Client: A phenylalanine on a helix stands out in the site on my target, an Enterococcus protein containing the C-terminal domain of enhanced serine sensitivity protein SseB. My binder is an antibody Fv.

Target: MSIGIPREYPEFFVDKCKKIFKKETKINKAFLLQMVRKNLQKSYLLVIDSKDEDQILPYVSISNKVQKYLGKEDILDIISLNSDFGRNVTKEYNPFYEK

Starting design: VH: QVQLPESGPRLVKPSETLSLTCSVSGESYSGFIYAWTWIRQHPGKGLEWIGNIYSSERTEYSPSLKTRLTISIDTSKNQFYLRLNSATAADTAVYYCARGGYLEDEHGSFSFVIDVWGQGTTVTVSS VL: DIVMTQSPLSLPVTPGEPASISCRSSQSLLDSNGSNYLDWYLQKPGQSPQLLIYLVSNRFSGVPDRFSGSGSGTYFTLKISRVEAEDVGVYYCMQTLETPYTFGQGTKVEIK

Folding the sequences together gives this model.
């Protein structure tokens, strides 16, 4: 699986995320990447730095707020920046949102 | 430490629905939290990946089970679930819930791994 | 689906001796980045499986250095340089190149 900046960057989605995240006092940073699997399945990867340290399970609330600003064929996955995976995939890139 | 106890009925009658619950507790985030996973182990045989539920509630199912399978989540209870409809004797197995994540190699590639496993619960499908 | 085939299925060992387990895939696990999507798990008697090796040769945290992995394409090997009594159990290879993720049938390692 390869990970990097989307070749076709979803500017409309990112602009909507910025507006939503300004209202979410817990979100400090956000990055947008794209994952490409061997079978050419693609998904957007939203990497979030959040103050919510008690969340154990998936980012359902954030997904429900932002998924509609992607195309119906677009897949979105969300992970924490506060993880080895999150830090490693983002270390060469800039956040699109920073509080 | 993340803990992943499985619970549910140990005996299921043929044609009924196999239902299991995984209760998640422990640390909120780790470097591996990407998906929550169900895996089963058939008597005297190997392991079978059942499916994943991702942080967005997106699911991936084994094609052999997809038509009978639902994996779901209740974030208010910190639980995720397995439902397998129309059970048969072939569904008799030890069922594990597990935590999946991604680890990086020297080429910058990321592989899905299962780093924490529940203790497993045996489900028997029999008359 | 990618079929994973392990050999041998049963491996009696003497403590202190080396052991080797092979895993073959029905298609290449190599991607364009040069990585092979092959992992190894150990299930000790009465326990749940645990991760040993990921992406062919990377030891997971806490795994002793007597465990090593190698291989590429369709053929992979797990080696234990000096088997200890705690190494008994069933070893599984797993491919994570594509869904459905699939396991080998297992190799049971036991003391002679």
């Amino acid at each position: 699986m390869s990970i990097g900046i989307p070749r076709e960057y979803p500017e409309f989605f990112v602009d909507k995320c910025k507006k939503i995240f300004k209202k979410e006092t817990k979100i400090n940073k956000a990055f947008l990447l794209q994952m490409v699997r061997k079978n050419l399945q693609k998904s957007y990867l939203l990497v979030i730095d959040s103050k919510d340290e008690d969340q154990i399970l998936p980012y359902v609330s954030i997904s429900n707020k932002v998924q509609k600003y992607l195309g119906k064929e677009d897949i979105l996955d969300i992970i924490s920046l506060n993880s080895d995976f999150g830090r490693n995939v983002t270390k060469e890139y800039n956040p699109f949102y920073e509080k | 430490q993340v803990q992943l106890p499985e619970s549910g009925p140990r005996l299921v009658k043929p044609s009924e629905t196999l239902s299991l619950t995984c209760s998640v507790s422990g640390e909120s985030y780790s470097g591996f939290i990407y998906a929550w996973t169900w895996i089963r182990q058939h008597p005297g045989k190997g392991l079978e990946w059942i499916g994943n539920i991702y942080s967005s509630e997106r699911t991936e199912y084994s094609p052999s089970l997809k038509t009978r399978l639902t994996i779901s989540i209740d974030t208010s209870k910190n639980q995720f679930y397995l439902r397998l409809n129309s059970a048969t004797a072939a569904d008799t197995a030890v069922y594990y819930c597990a935590r999946g994540g991604y680890l990086e190699d020297e080429h910058g590639s990321f592989s899905f791994v299962i780093d924490v496993w529940g203790q497993g619960t045996t489900v028997t499908v029999s008359s | 689906d990618i079929v994973m085939t392990q050999s041998p299925l049963s491996l009696p060992v003497t403590p202190g001796e080396p052991a080797s387990i092979s895993c073959r895939s029905s298609q290449s696990l190599l991607d364009s980045n040069g990585s092979n999507y092959l992992d190894w798990y150990l299930q000790k008697p009465g326990q749940s499986p645990q991760l040993l090796i990921y992406l062919v040769s990377n030891r997971f945290s806490g795994v002793p250095d007597r465990f090593s992995g190698s291989g590429s394409g369709t053929y992979f090997t797990l080696k234990i340089s000096r088997v200890e009594a705690e190494d008994v159990g069933v070893y599984y290879c797993m491919q994570t190149l594509e869904t459905p993720y699939t396991f080998g049938q297992g190799t049971k390692v036991e003391i002679k």

Consultant: That is Phe85, initially contacted by heavy Tyr34, heavy Tyr102 and heavy Phe110. Residues not labelled heavy or light are the target's, and numbering is sequential along each chain. Every structure and effect I describe is computed, not measured.

Client: Would heavy Y34F, S55L and G101R disrupt binding?

Consultant: Yes, predicted binding is severely disrupted. In the starting design, heavy Tyr34 hydrogen-bonds to Asp77 and heavy Ser55 to the Ile78 backbone, while heavy Gly101 has no stable contact. The variant cannot be placed reliably, so no single swap takes the blame.

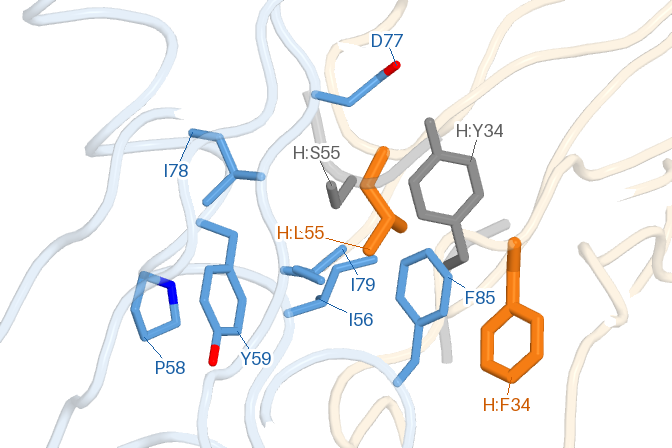
Heavy S55L and Y34F near Tyr59, Asp77 and Phe85, with old side chains gray, new ones orange and target residues blue. The close-ups each come from a single predicted structure, whose polar contacts are dashed; a bond that most other predictions lack is treated as absent in the text.

Client: Is heavy G31P with light L30F likely to gain or lose affinity?

Consultant: Likely neither; predicted affinity holds. Heavy Gly31 only grazes Ser83, whereas the proline rests against Asp84 and forms a backbone hydrogen bond with Phe85. Light Phe30 newly brushes Lys38. These contacts bring no net benefit, so the parent sequence, our best so far, stays.

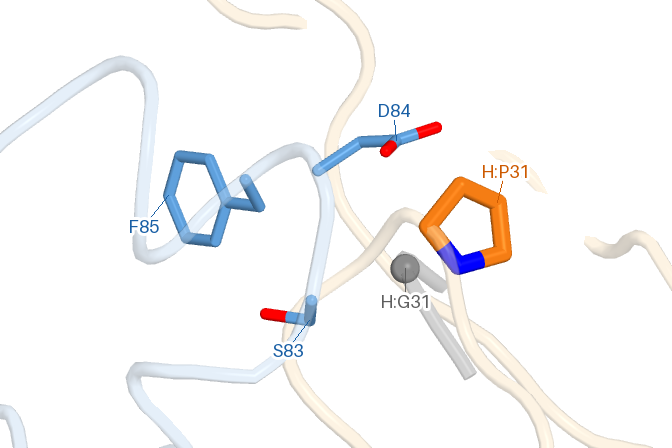
Heavy G31P beside Ser83, Asp84 and Phe85.

Client: Does heavy S55L alone reduce affinity?

Consultant: Yes, predicted affinity drops sharply, and no dependable binding arrangement emerges. Leucine lacks serine's hydroxyl for bonding to Ile78, and its bulk may fit poorly beside Tyr59 in this parent sequence.

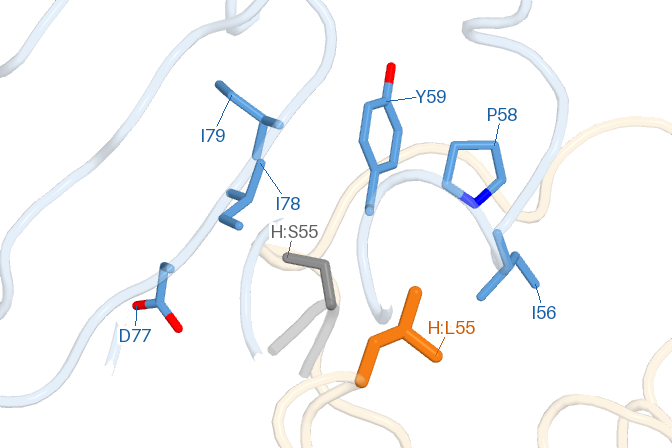
Heavy S55L near Tyr59 and Ile78.

Client: Do heavy Y54F and S55R with light L30M weaken or strengthen binding?

Consultant: They greatly weaken modelled binding. Heavy Tyr54 skims Arg37 and Asp77, light Leu30 has no lasting contact, and heavy Ser55 bonds to Ile78. Replacing that serine is a plausible cause, but the new contacts are too uncertain to tell.

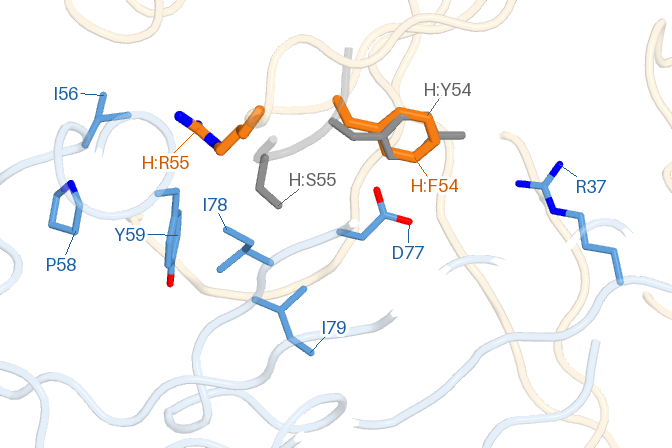
Heavy S55R and Y54F near Arg37, Tyr59 and Asp77.

Client: Is the variant with heavy G31K, S55Q and S109T an upgrade?

Consultant: Yes, a predicted upgrade, and all three enter the parent sequence. Heavy Gln55 gives up the Ile78 bond but lies against Leu57 and Tyr59, so serine is not essential. Heavy Lys31 gains a backbone hydrogen bond with Asp84, and heavy Thr109 just grazes Met1, as before. Heavy Trp36 and heavy Ile73 also engage Ile56. The credit cannot be divided.

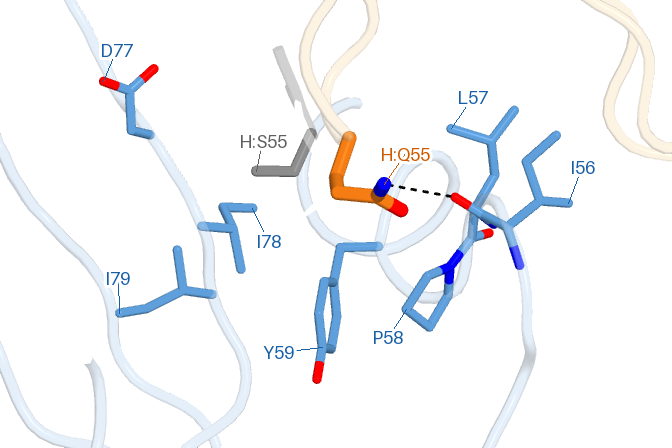
Heavy S55Q beside Leu57, Tyr59 and Ile78.

Client: Would heavy Y54H and Y102T with light L30R disrupt binding?

Consultant: Yes, the predicted loss is large, leaving no trustworthy placement. In the parent sequence, heavy Tyr102 covers Met1 and Phe85, light Leu30 bonds to Lys38 through its backbone, and heavy Tyr54 makes only glancing contacts. Threonine may be too small to replace the ring against Phe85, though that swap is not isolated.

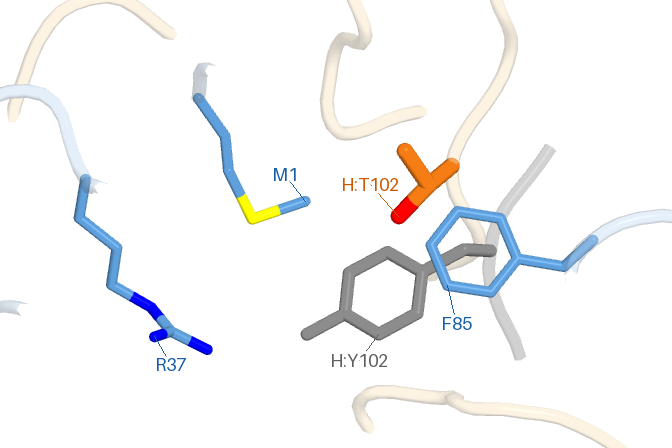
Heavy Y102T near Met1, Arg37 and Phe85.

Client: Should I expect heavy F32D with Y34F to gain or lose affinity?

Consultant: A gain is expected, and both carry forward. Heavy Tyr34 has by now lost its stable contacts, whereas phenylalanine nestles against Met35, Asp77, Ile79 and Phe85. Dropping the hydroxyl may suit this mostly nonpolar patch. Heavy F32D trades a faint Ser83 contact for a like charge near Asp84, which explains no gain.

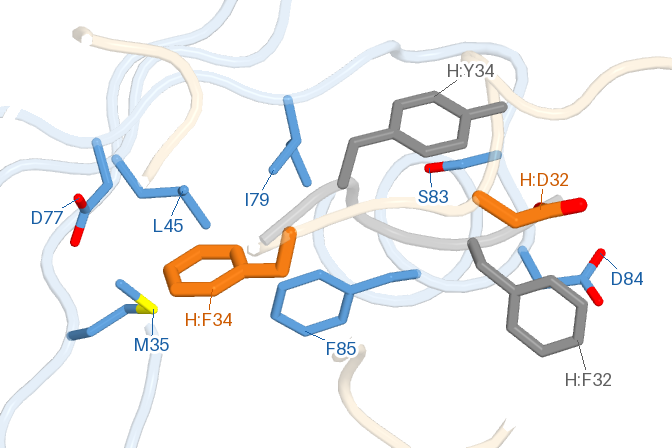
Heavy Y34F and F32D near Met35, Ile79, Asp84 and Phe85.

Client: Do heavy Q55L and E104K with light N33D reduce affinity?

Consultant: No, they raise predicted affinity, and all are kept. Heavy Leu55 meets Ile56 and Tyr59, where glutamine meets Leu57 and Ile78. Light Asp33 turns a glancing contact into a hydrogen bond to the Met1 backbone, while heavy Lys104 loses a faint touch on Asn88. Since the same leucine hurts the starting design, its fit probably depends on the surrounding swaps.

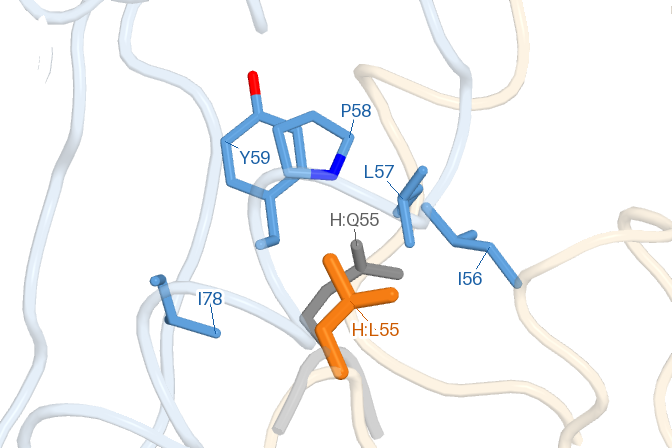
Heavy Q55L among Ile56, Leu57 and Tyr59.

Client: Do heavy S30G, K31G and D32S weaken or strengthen binding?

Consultant: They weaken predicted binding drastically. Heavy Lys31 loses its salt bridge to Glu53, and heavy Asp32 its hold on Ser83 and the Asp84 backbone. A new backbone bond from heavy Gly30 to Asp84 apparently cannot compensate, and the glycines may also loosen the loop.

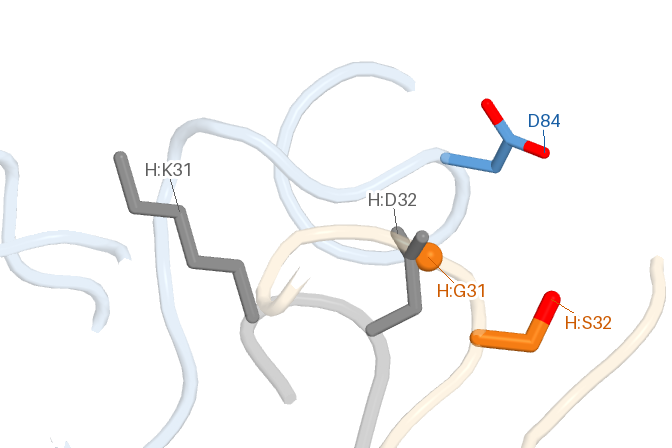
Heavy K31G and D32S near Asp84, with the old binder laid onto the new pose.

Client: Are heavy D32S, F34Y and L55F an upgrade?

Consultant: No, a steep predicted downgrade, with the binder shifting position. Heavy Tyr34 loses the nonpolar patch, and heavy Ser32 touches Phe85 instead of bonding to Asp84. Heavy Phe55 keeps leucine's partners and adds Val60, but that seems not to offset the losses.

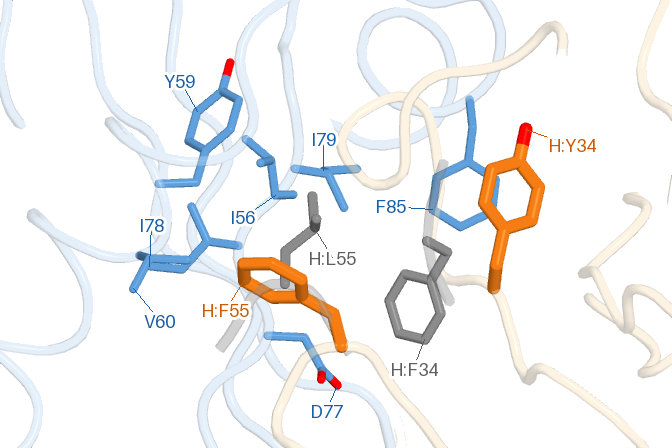
Heavy L55F and F34Y near Tyr59, Val60 and Phe85.

Client: Would heavy G26E disrupt binding?

Consultant: No, it enhances modelled binding and joins the parent sequence. Neither residue contacts the target consistently, so the effect looks indirect. Heavy Val24 gains Ile56 and heavy Tyr29 gains Glu53, while heavy Leu55 and heavy Thr75 lose contacts. The loop may settle differently.

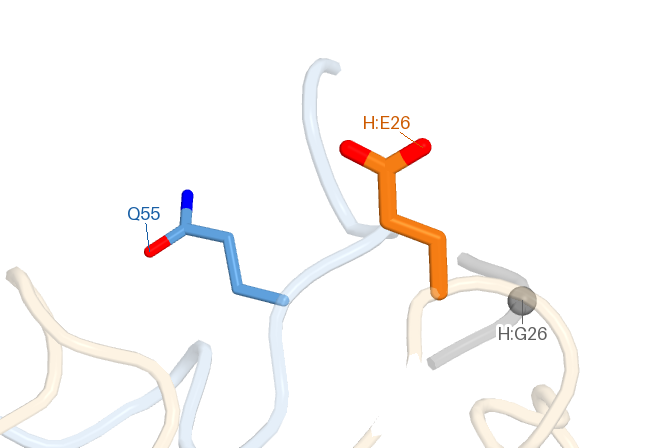
Heavy G26E with Gln55.

Client: Is heavy E57G with light S32T and L97V likely to gain or lose affinity?

Consultant: It is predicted to gain, and all three are retained. Heavy Glu57 presses on Val60, while glycine only skims Val60 and Leu57, perhaps sparing nonpolar surface a charged neighbor. Light Thr32 newly brushes Ser2, and light Val97 keeps the contact with Lys38, which also gains a bond to the light Ser28 backbone. Any of the swaps could contribute.

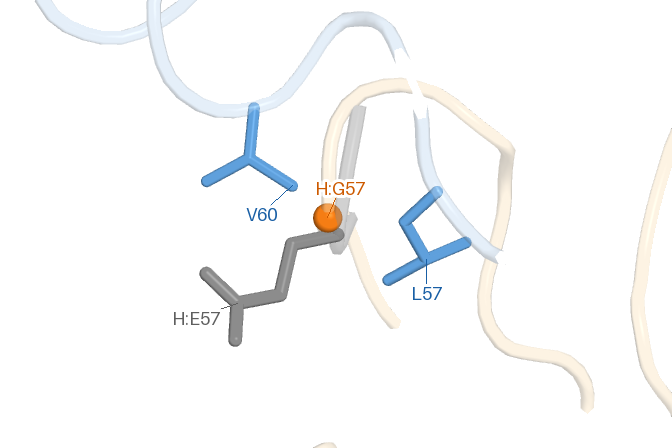
Heavy E57G beside Leu57 and Val60.

Client: Do heavy S30L and D32E reduce affinity?

Consultant: Yes, computed affinity falls. Heavy Leu30 makes new contacts with Asp54 and Ile56, but the binder shifts, and heavy Val24 and heavy Tyr29 lose packing. Heavy Glu32 keeps the backbone bond to Asp84 while bringing its charge close to that acid, possibly at a cost.

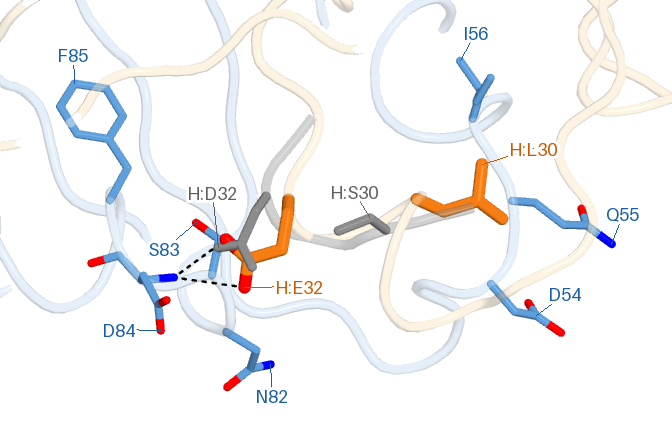
Heavy D32E and S30L near Asp54, Ile56 and Asp84.

Client: Do heavy D32E and F34L with light D31N weaken or strengthen binding?

Consultant: They weaken predicted binding. Heavy Leu34 merely grazes Ile79 where phenylalanine spans the patch, and light Asn31 loses aspartate's hydrogen bonds to the Met1 and Lys38 backbones. Heavy Glu32 preserves the old contacts, making the other swaps likelier causes.

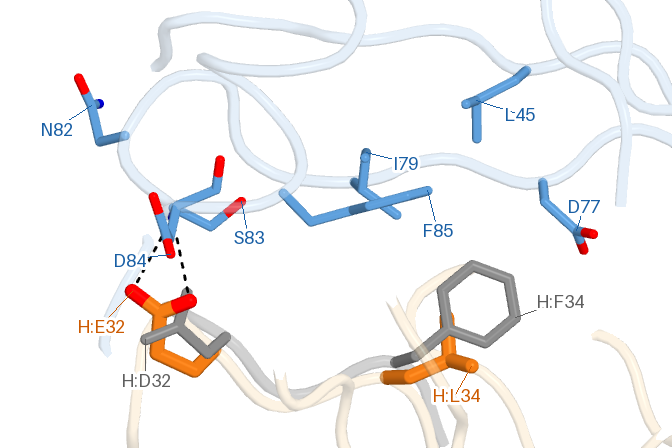
Heavy D32E and F34L near Ile79, Asp84 and Phe85.

Client: Is heavy F34L with S56F an upgrade?

Consultant: No, a large predicted downgrade. Heavy Leu34 again scarcely reaches Ile79. Heavy Phe56 adds Tyr59 and Asp77 to serine's Ile78 contact, but heavy Lys31 loses a salt bridge to Asp54 and heavy Trp36 its bond to Ile56. The added bulk may displace neighboring contacts.

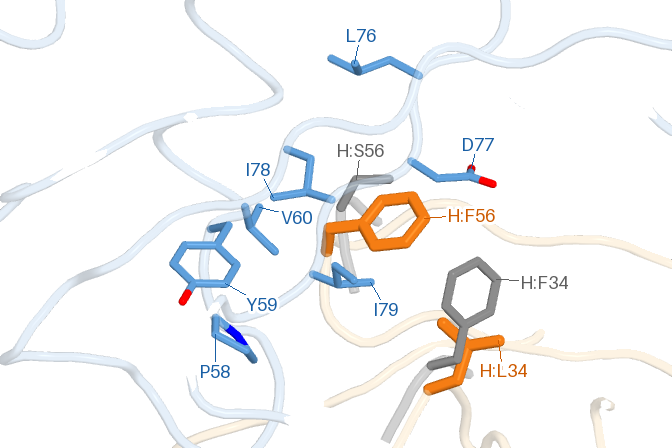
Heavy S56F and F34L near Tyr59, Asp77 and Ile79.

Client: Which design is best overall?

Consultant: The one carrying heavy G26E, G31K, F32D, Y34F, S55L, E57G, E104K and S109T, plus light S32T, N33D and L97V. It is predicted to bind far better than the start, with a confidently modelled interface.

Final design: VH: QVQLPESGPRLVKPSETLSLTCSVSEESYSKDIFAWTWIRQHPGKGLEWIGNIYLSGRTEYSPSLKTRLTISIDTSKNQFYLRLNSATAADTAVYYCARGGYLKDEHGTFSFVIDVWGQGTTVTVSS VL: DIVMTQSPLSLPVTPGEPASISCRSSQSLLDTDGSNYLDWYLQKPGQSPQLLIYLVSNRFSGVPDRFSGSGSGTYFTLKISRVEAEDVGVYYCMQTVETPYTFGQGTKVEIK

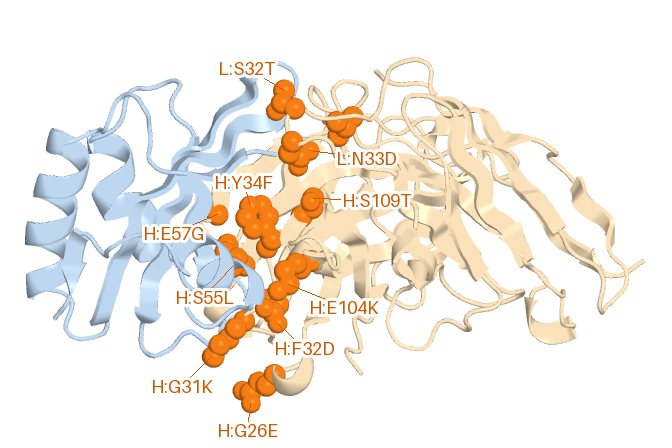
The final complex, with the target pale blue, the binder pale orange and side chains that differ from the start as orange spheres.

Client: What does this target want from a binder?

Consultant: The predictions favor aromatic rings around Phe85, supplied by heavy Phe34, heavy Tyr102 and heavy Phe110. The stretch from Ile56 to Tyr59 takes nonpolar partners, including heavy Trp36, heavy Ile73 and, in a suitable background, heavy Leu55. Positive side chains meet the acids: heavy Lys31 at Glu53 and Asp54, and heavy Arg58 at Asp77. Short carboxylates bond to backbone: heavy Asp32 at Asp84, and light Asp31 and light Asp33 at Met1.

The predictions disfavor replacing heavy Phe34 with leucine or tyrosine, shrinking heavy Tyr102, enlarging heavy Ser56, and stripping the side chains from heavy positions 30 to 32. Those warnings come from combined swaps, so each remains an inference.